User: What surface does this nanobody cover on its target, a GLPGLI family protein from Bacteroidales?

Target sequence: MQRDTVRRMATETDSMILRIGASASQFFSRHTFYYDSLWNDPDGRATAEALTLETFRTRDHSKEPRVGTTYDYLYKNYPAGRVTTTNEQFHVACRYDEATPSISWVMADSIRTILGHPCRMATADFRGRHWTAWFATDIPVSDGPWKLGGLPGLILEAYDRGDDYRYTAVRIVESGLDPVTFYCFDGKPFFDTDRRTFLRSQRAFLSGQGNVYDIELIRAIVQSGRRKTYMQREAHRLLFDPLERDY

Starting nanobody: EVQLQASGGGFVQPGGSLRLSCAASGYTISYFDMGWFRQAPGKEREFVSAISNGVGGYTYYADSVKGRFTISRDNSKNTVYLQMNSLRAEDTATYYCAPAFSRRFLESEESYPYWGQGTQVTVSS

The predicted pose of the binder on its target:
């Protein structure tokens, strides 16, 4: 039986990029991108090692290359009608895709100004969370952070009922933009999987269930025989509250 | 079942050469960085070399073997190679190959959870 037995984790903050092109968009952590860019290149590796050693000397982690709050790279409408996710959390480049989610928004009359744009409120249940989203009525782009979208305007703020996850646009840039780019660090091959297998494995990894090498996804990648763990008992509840709860 | 079989070891005189092979079955090496380690009797296993799984094909060597050993891979044959030249007595060890589960700590044996049987290399006059 799969169950979410996790209590709320400590709050973390990240700097995310939503890049919107003519036919597709991408959403990822700037910190994770920097981390992956360095560690997948020999010169970048040397830089990352030097910066890491500097943090021990100065006790200043501000320059340490670290992964953000997620390893995910999302590519929306890529391929058309689908959302593709890549993730290297398990030290293997994994990829899965899914049909673009159909989110049933309930529109509200509430209005707020965000980044100088008039925004309207909408709510929806999606992936086991109750979301509130504020979308810019003057930006006719049906997009948003993470897997959120499907409103007649760009989502500039979204949060769930418990305020466990919150996305806030802090800047919109409309010129001199980089193109939507499918990142494949060092041209590494992707191990293709599916959403449920990936999310179950991520839950097991993050909740500390057994040895990391016993999780379903790692076994599928390695195609290994069983690795015995010494854990004779016990179900161990760890703090974990995943973004998606419907798996 | 995962199997990692190192082969190509043997007896060689100092200054000689050997080419080790590591054939993998039950998994696909193209998804992993691959490493070579060696262990002399009574000593801890030590890093020798690693090769990335990306198109850059980046290679890494312990200082003690740099310039003498060359790692390579052939993903179509699911095999990793270690060309060992200018062999010395201190290269005598059992050599092991393994997939890496960390790009950050390629020189740490903790990054290599699966080990096959090694192949013995003996360098002696």
């Amino acid at each position: 039986m799969q169950r979410d037995t996790v209590r709320r984790m400590a709050t973390e903050t990240d700097s995310m990029i939503l890049r919107i092109g003519a036919s597709a968009s991408q959403f990822f952590s700037r910190h994770t991108f920097y981390y992956d860019s360095l560690w997948n290149d020999p010169d970048g590796r040397a830089t990352a090692e030097a910066l890491t050693l500097e943090t021990f000397r100065t006790r200043d982690h501000s320059k340490e290359p670290r992964v953000g709050t997620t390893y995910d790279y999302l590519y929306k409408n890529y391929p058309a009608g689908r959302v593709t996710t890549t993730n290297e959390q398990f030290h293997v480049a994994c990829r899965y895709d899914e049909a673009t989610p159909s989110i049933s928004w309930v529109m509200a009359d509430s209005i707020r100004t965000i980044l100088g744009h008039p925004c309207r409120m909408a709510t929806a249940d999606f992936r086991g969370r109750h979301w509130t989203a504020w979308f810019a009525t003057d930006i006719p782009v049906s997009d948003g952070p993470w897997k959120l979208g499907g409103l007649p305007g760009l989502i500039l703020e979204a949060y769930d009922r418990g305020d466990d996850y919150r996305y806030t646009a802090v800047r919109i840039v409309e010129s001199g933009l980089d193109p939507v780019t499918f990142y494949c660090f060092d041209g590494k091959p992707f191990f293709d999987t599916d959403r449920r297998t990936f999310l179950r494995s991520q839950r097991a990894f993050l909740s500390g269930q057994g040895n990391v090498y016993d999780i379903e996804l790692i076994r599928a990648i390695v195609q290994s025989g069983r690795r015995k763990t010494y854990m004779q008992r016990e179900a161990h509840r760890l703090l974990f509250d995943p973004l998606e709860r419907d798996y | 079942e995962v199997q990692l079989q190192a082969s190509g070891g043997g007896f060689v005189q100092p200054g000689g050469s050997l080419r080790l092979s590591c054939a993998a079955s039950g998994y696909t090496i193209s998804y992993f960085d691959m490493g070579w380690f060696r262990q002399a009797p009574g000593k801890e296993r030590e890093f020798v070399s690693a090769i990335s799984n990306g198109v850059g094909g980046y290679t890494y060597y312990a200082d003690s073997v740099k310039g003498r050993f060359t790692i390579s891979r052939d993903n179509s044959k699911n095999t990793v190679y270690l060309q060992m030249n200018s062999l010395r007595a201190e290269d005598t060890a059992t050599y092991y190959c393994a997939p890496a589960f960390s790009r950050r700590f390629l020189e740490s044996e903790e990054s290599y959870p699966y080990w096959g049987q090694g192949t013995q290399v003996t360098v002696s006059s």

Model: It covers a patch of helices and loops that mixes aromatic, aliphatic and charged side chains. The structures are computed, and so is every change in binding, with nothing measured. Numbering runs sequentially along each chain, without an antibody scheme. All swaps are in the binder, and each mutant is built on and compared with the running best.

User: Tell me whether G26E/R103V/F105Y/L106Y affects binding.

Model: It seems to: predicted binding weakens sharply, and no reliable pose emerges. In the starting design, CDR3's R103 hydrogen-bonds to target N40 and lies against target K188, while the other swapped residues contribute little contact. Valine cannot make that side-chain bond, a plausible cost, though the swaps aren't separated.

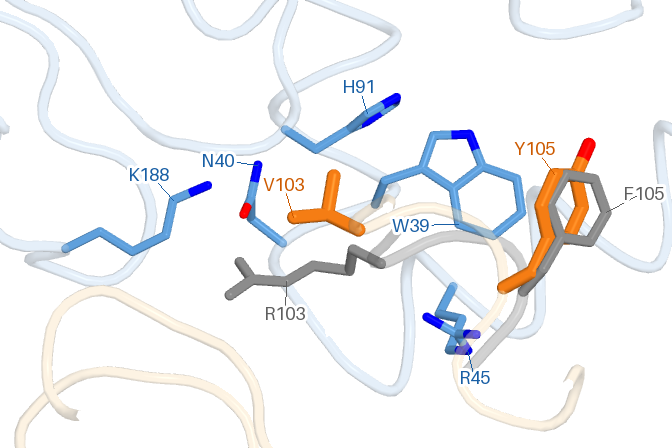
R103V and F105Y overlaid on the earlier pose near target N40, R45 and K188, with old side chains gray, new ones orange and target residues blue. These views use one predicted model apiece and draw its polar contacts as dashes; the text follows the consensus of the predictions, so the two can differ.

User: Does F32V/R104Y/L106F reduce the binder's hold?

Model: Yes, the predicted hold is greatly reduced, leaving the placement uncertain. CDR1's F32 normally rests on target V92 and I221, and CDR3's R104 lies against target W39, its backbone bonded to target R45. Shrinking the ring or losing the arginine could each be responsible.

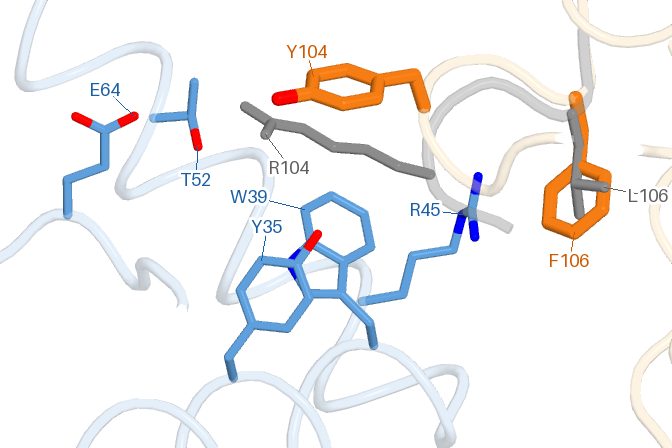
R104Y and L106F overlaid on the earlier pose near target Y35, W39 and R45.

User: Would F105H help or hurt?

Model: Neither, really, in the prediction. Both rings only graze target R45, which may explain the tolerance. Elsewhere, binder Y58 meets target D41 and binder F101 gains a backbone hydrogen bond to target H91, without a net benefit. The starting design remains the running best.

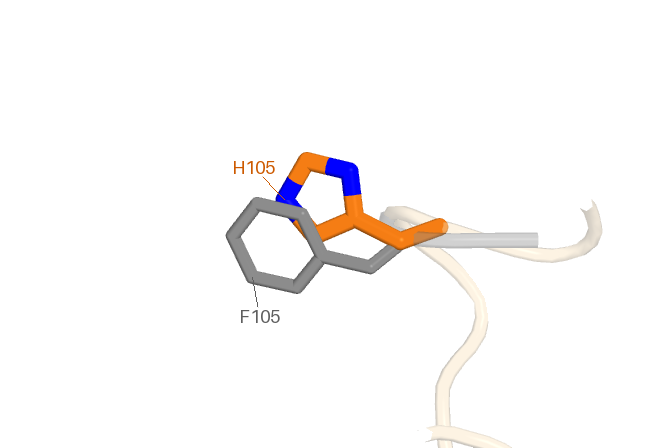
F105H, with no target residue near enough to draw.

User: Tell me whether Y31N changes binding.

Model: It seems to: computed binding is much weaker, with no dependable pose. CDR1's Y31 lies across target P189, F190 and F191. Small, polar asparagine probably cannot cover that hydrophobic stretch, and here the loss belongs to a single swap.

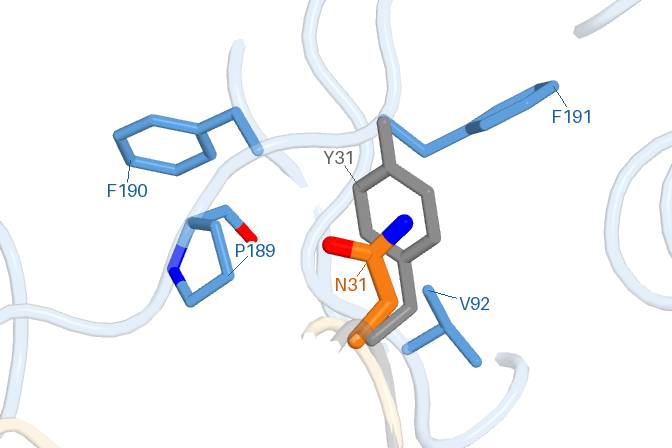
Y31N overlaid on the earlier pose beside target P189, F190 and F191.

User: Does Y31F loosen the hold?

Model: No, the predicted hold is about the same. Phenylalanine keeps tyrosine's contacts and also reaches target V92. Binder F105 meets target E49, while binder R104 loses its backbone bond to target R45. Taken with Y31N, this suggests the ring matters and the hydroxyl is dispensable. The running best keeps tyrosine.

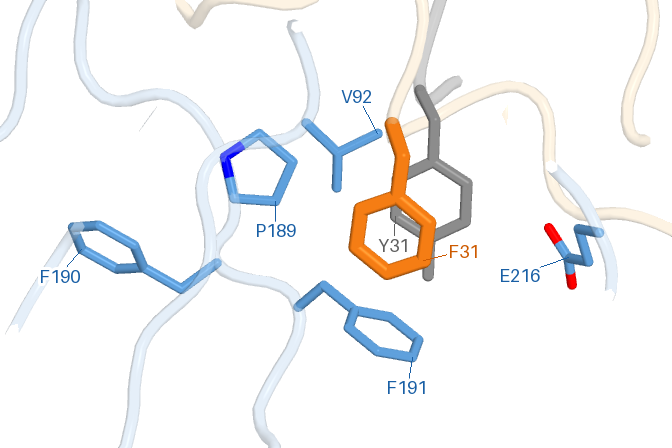
Y31F beside target V92, P189, F190 and F191.

User: Would G26M/N53S/G54K/R104K help or hurt?

Model: Hurt badly, by prediction, and the binder finds no clear position. CDR2's N53 ordinarily leans on target K188, and its neighbor G54 skims target D186 and K188, where a lysine might crowd the loop. R104K keeps the charge but removes the flat guanidinium group, which suits aromatic partners like target W39. No single culprit can be identified.

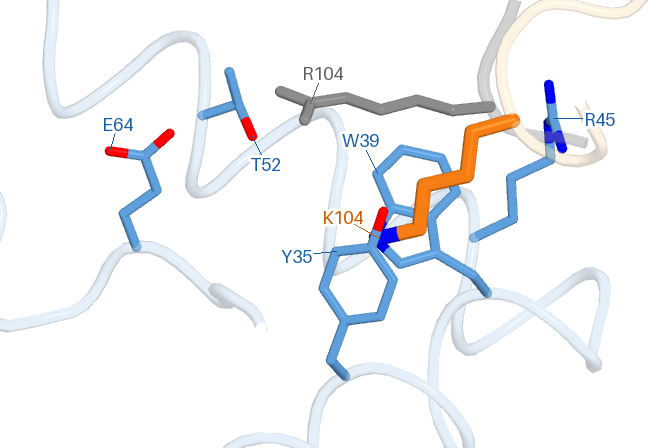
R104K overlaid on the earlier pose near target Y35, W39 and R45.

User: Tell me whether F32L affects the interaction.

Model: It seems to: modelled binding drops steeply, and the pose becomes unreliable. Leucine is still hydrophobic, so that property alone appears insufficient against target V92 and I221. The position probably needs an aromatic ring's size or flatness, which would also fit the mutant containing F32V.

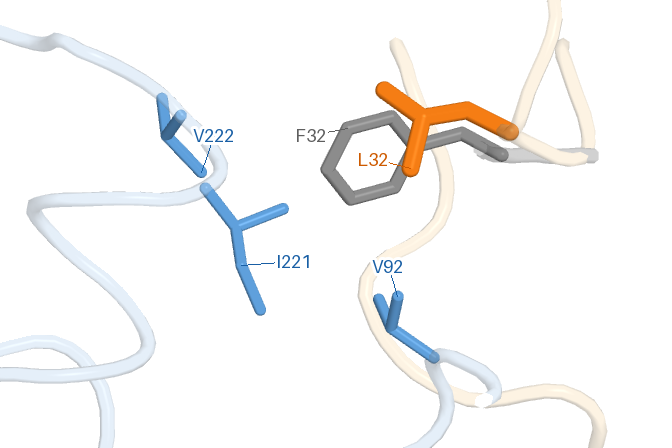
F32L overlaid on the earlier pose beside target V92 and I221.

User: Does G26D/S30D/N53Q/F101V weaken the hold?

Model: Yes, the predicted hold is far weaker, with no trustworthy pose. CDR3's F101 sits against target I218, which valine may not reach. The mutant also puts a charge at binder position 30, near target P189, and lengthens the side chain resting on target K188. Any of these could contribute.

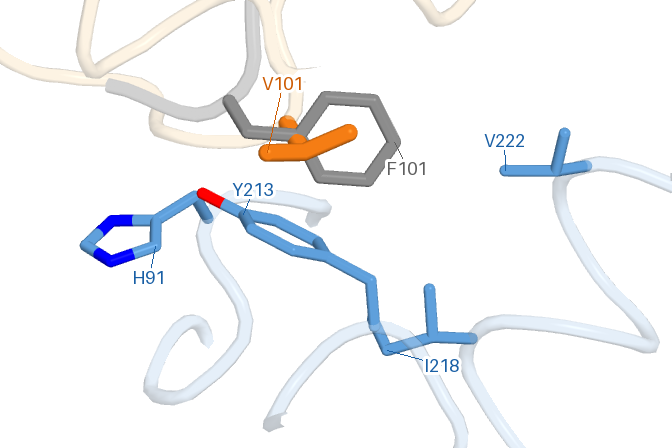
F101V overlaid on the earlier pose near target H91 and I218.

User: Would Y114W help or hurt?

Model: Help, according to the prediction, and it becomes the running best. Local contacts don't explain why: CDR3's Y114 touches target S224, whereas the tryptophan has no steady partner. Elsewhere, binder Y31 reaches target V92 and binder E107 forms a salt bridge with target R45. Binder F101 leaves target I218 and gains a backbone bond to target H91. The larger ring may act indirectly by repositioning CDR3.

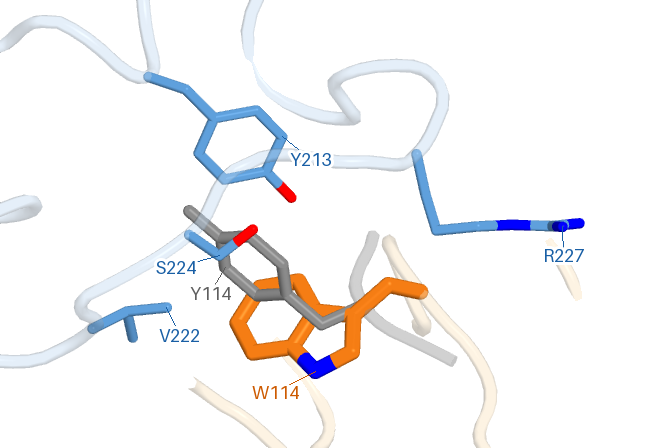
Y114W near target V222, S224 and R227.

User: Tell me whether S30Y/Y31I/V55R/R104Y alters binding.

Model: It seems to: predicted binding falls a long way, and the placement is unresolved. The mutant gives up binder Y31's ring and binder R104, now nestled against target Y35 and W39. It also replaces CDR2's V55, which touches target G187 and bonds backbone to backbone with target D186. Losing the ring fits the Y31N result, but may be only part of the cause.

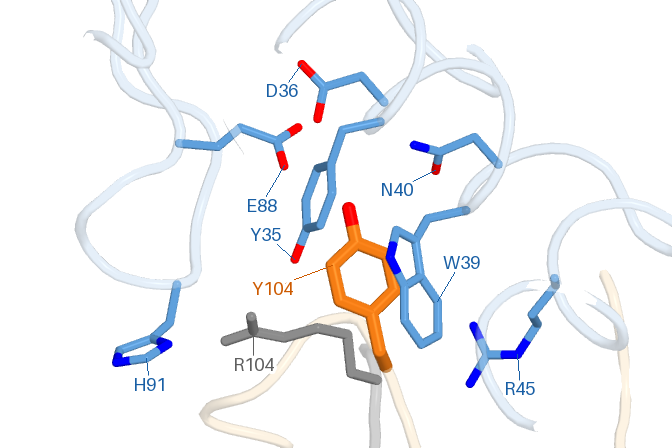
R104Y near target Y35, W39 and R45.

User: Does G54S/V55R/R104G/E107L reduce the hold?

Model: Yes, the computed hold is much reduced, with no credible pose. Glycine leaves nothing to lie against target Y35 and W39. Leucine removes binder E107's salt bridge to target R45, although it also removes a like charge near target E49. The CDR2 swaps may disturb the backbone pairing at target D186 as well, so the blame is unclear.

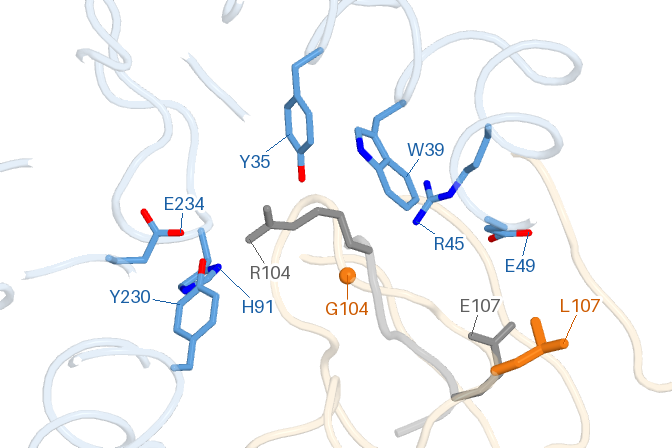
R104G and E107L near target Y35, W39, R45 and E49.

User: Would V55I/F101G/R104Y/L106G help or hurt?

Model: Hurt considerably, in the model, which settles on no firm arrangement. In the running best, binder F101 rests on target Y230 and binder L106 on target R45. Glycines strip away both side chains and probably make CDR3 floppier. With binder V55 and R104 also changed, these effects can't be disentangled.

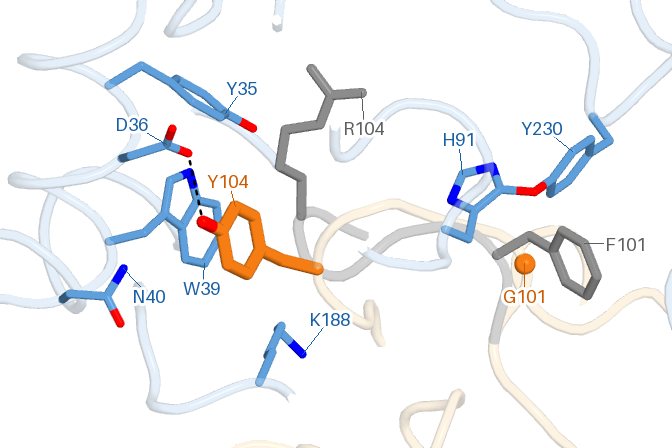
R104Y and F101G near target Y35, W39, H91 and Y230.

User: Tell me whether F32W/S52Y/G56R/F105Y affects binding.

Model: It seems to: predicted binding improves, and this becomes the running best, in a shifted pose. Binder W32 keeps target V92 and trades I221 for L217, consistent with a need for a large ring. CDR2's S52 only brushes target D186, whereas Y52 hydrogen-bonds to target R45. Binder Y105 moves from the edge of target R45 onto R233, an aromatic ring being a good partner for arginine.

Binder R56 loses the glycine's backbone bond to target D186, but binder G54 picks one up. Binder E107 parts from both target R45 and E49. The credit belongs to the whole set, and since F105Y also appears in a much poorer mutant, it is no guarantee alone.

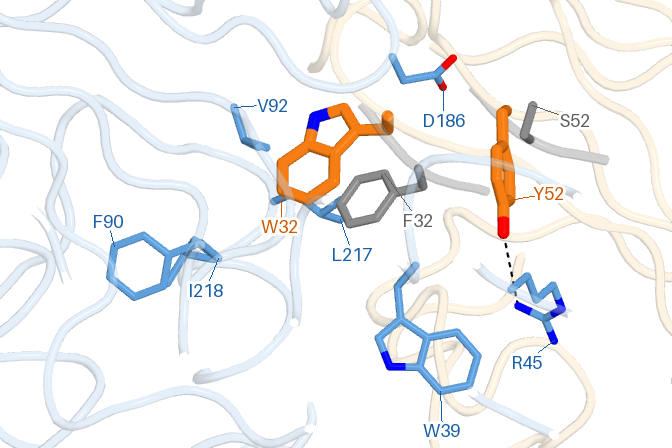
F32W and S52Y near target R45, V92, D186 and L217.

User: Does T28D weaken the hold?

Model: No, the predicted hold is essentially unaffected. Neither threonine nor aspartate at this CDR1 position keeps in touch with the target, so the charge probably has little to act on. The running best is unchanged.

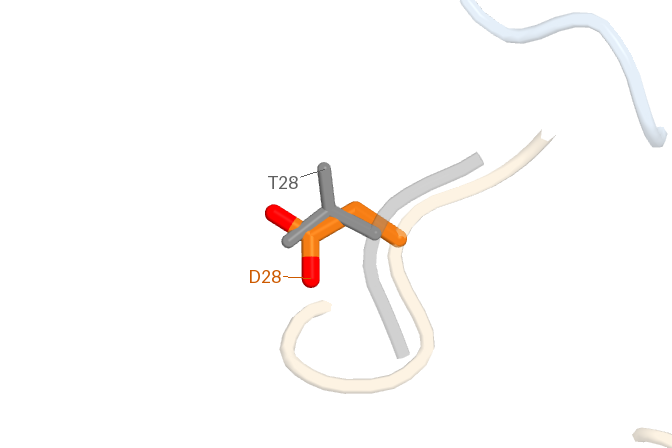
T28D, with no target residue within drawing range.

User: Would D33N/Y58P/A100V/R104L help or hurt?

Model: Hurt a great deal, as predicted binding goes, and no convincing pose remains. In the running best, binder D33 hydrogen-bonds to target H91, which binder A100 grazes, and binder Y58 covers target P42 and D186. Binder R104 lies on target Y35 and W39 and, despite nearby target R66, forms a salt bridge with target E64. Leucine cannot make that bridge and proline may distort CDR2, but neither swap is isolated.

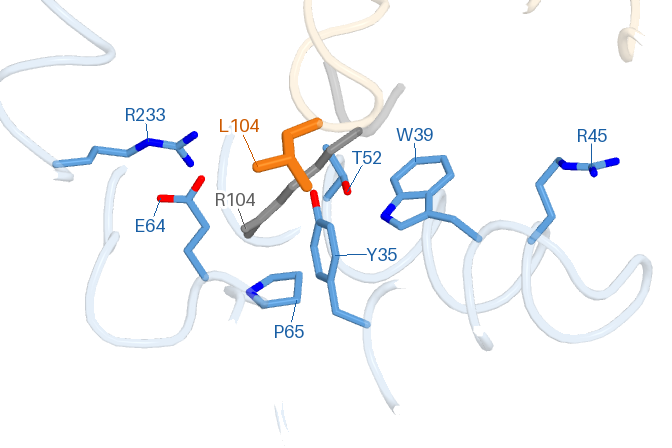
R104L near target Y35, W39 and E64.

User: Tell me whether T28D/S108D/E109P changes binding.

Model: It seems to: computed binding improves, giving a new running best. CDR3's S108 hydrogen-bonds to target R233, and aspartate turns that into a salt bridge. Binder E109 only skims target R226, and proline makes no lasting contact, though it may stiffen the loop. Binder D28 still has no steady partner and is neutral alone, so the CDR3 pair is the likelier source of the gain.

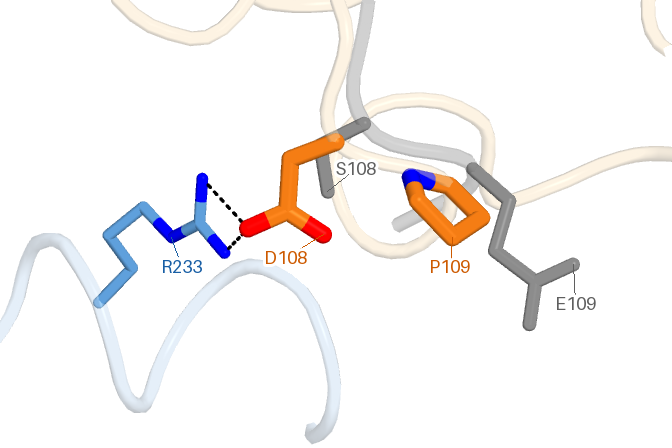
S108D and E109P with target R233.

User: Which design is best overall?

Model: That last mutant, which carries Y114W, F32W/S52Y/G56R/F105Y and T28D/S108D/E109P. It is predicted to bind far better than the start, with a confidently modelled interface.

Final nanobody: EVQLQASGGGFVQPGGSLRLSCAASGYDISYWDMGWFRQAPGKEREFVSAIYNGVRGYTYYADSVKGRFTISRDNSKNTVYLQMNSLRAEDTATYYCAPAFSRRYLEDPESYPWWGQGTQVTVSS

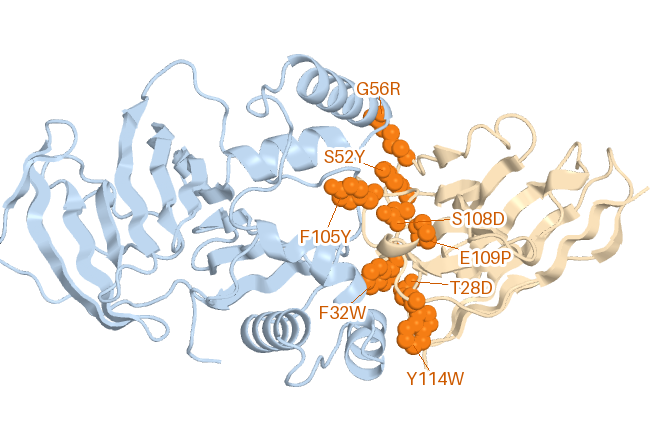
The final complex, with the target pale blue, the binder pale orange and side chains that differ from the start as orange spheres.

User: What does this target want from a binder?

Model: The predictions favor aromatic rings on its hydrophobic surfaces. The clearest evidence is in CDR1: tyrosine or phenylalanine at binder 31 over target P189, F190 and F191, and phenylalanine or tryptophan at binder 32 against target V92 and the nearby helix. In the final design, binder W32, F101 and W114 all meet target L217, with F101 also covering target I218, I221 and Y230.

Around these, the predictions favor matched polar partners. Binder R103 bonds to target N40 and D186, binder R104 lies on target Y35 and W39 and pairs with E64, and binder Y105 and D108 engage target R233. Binder G54 and V55 hold target D186 through their backbones, with binder Y58 alongside.

They argue against non-aromatic residues at binder 31 or 32. Replacing binder V55, F101, R103 or R104 also looks risky: every such mutant is predicted to bind far worse, although each carries other swaps too.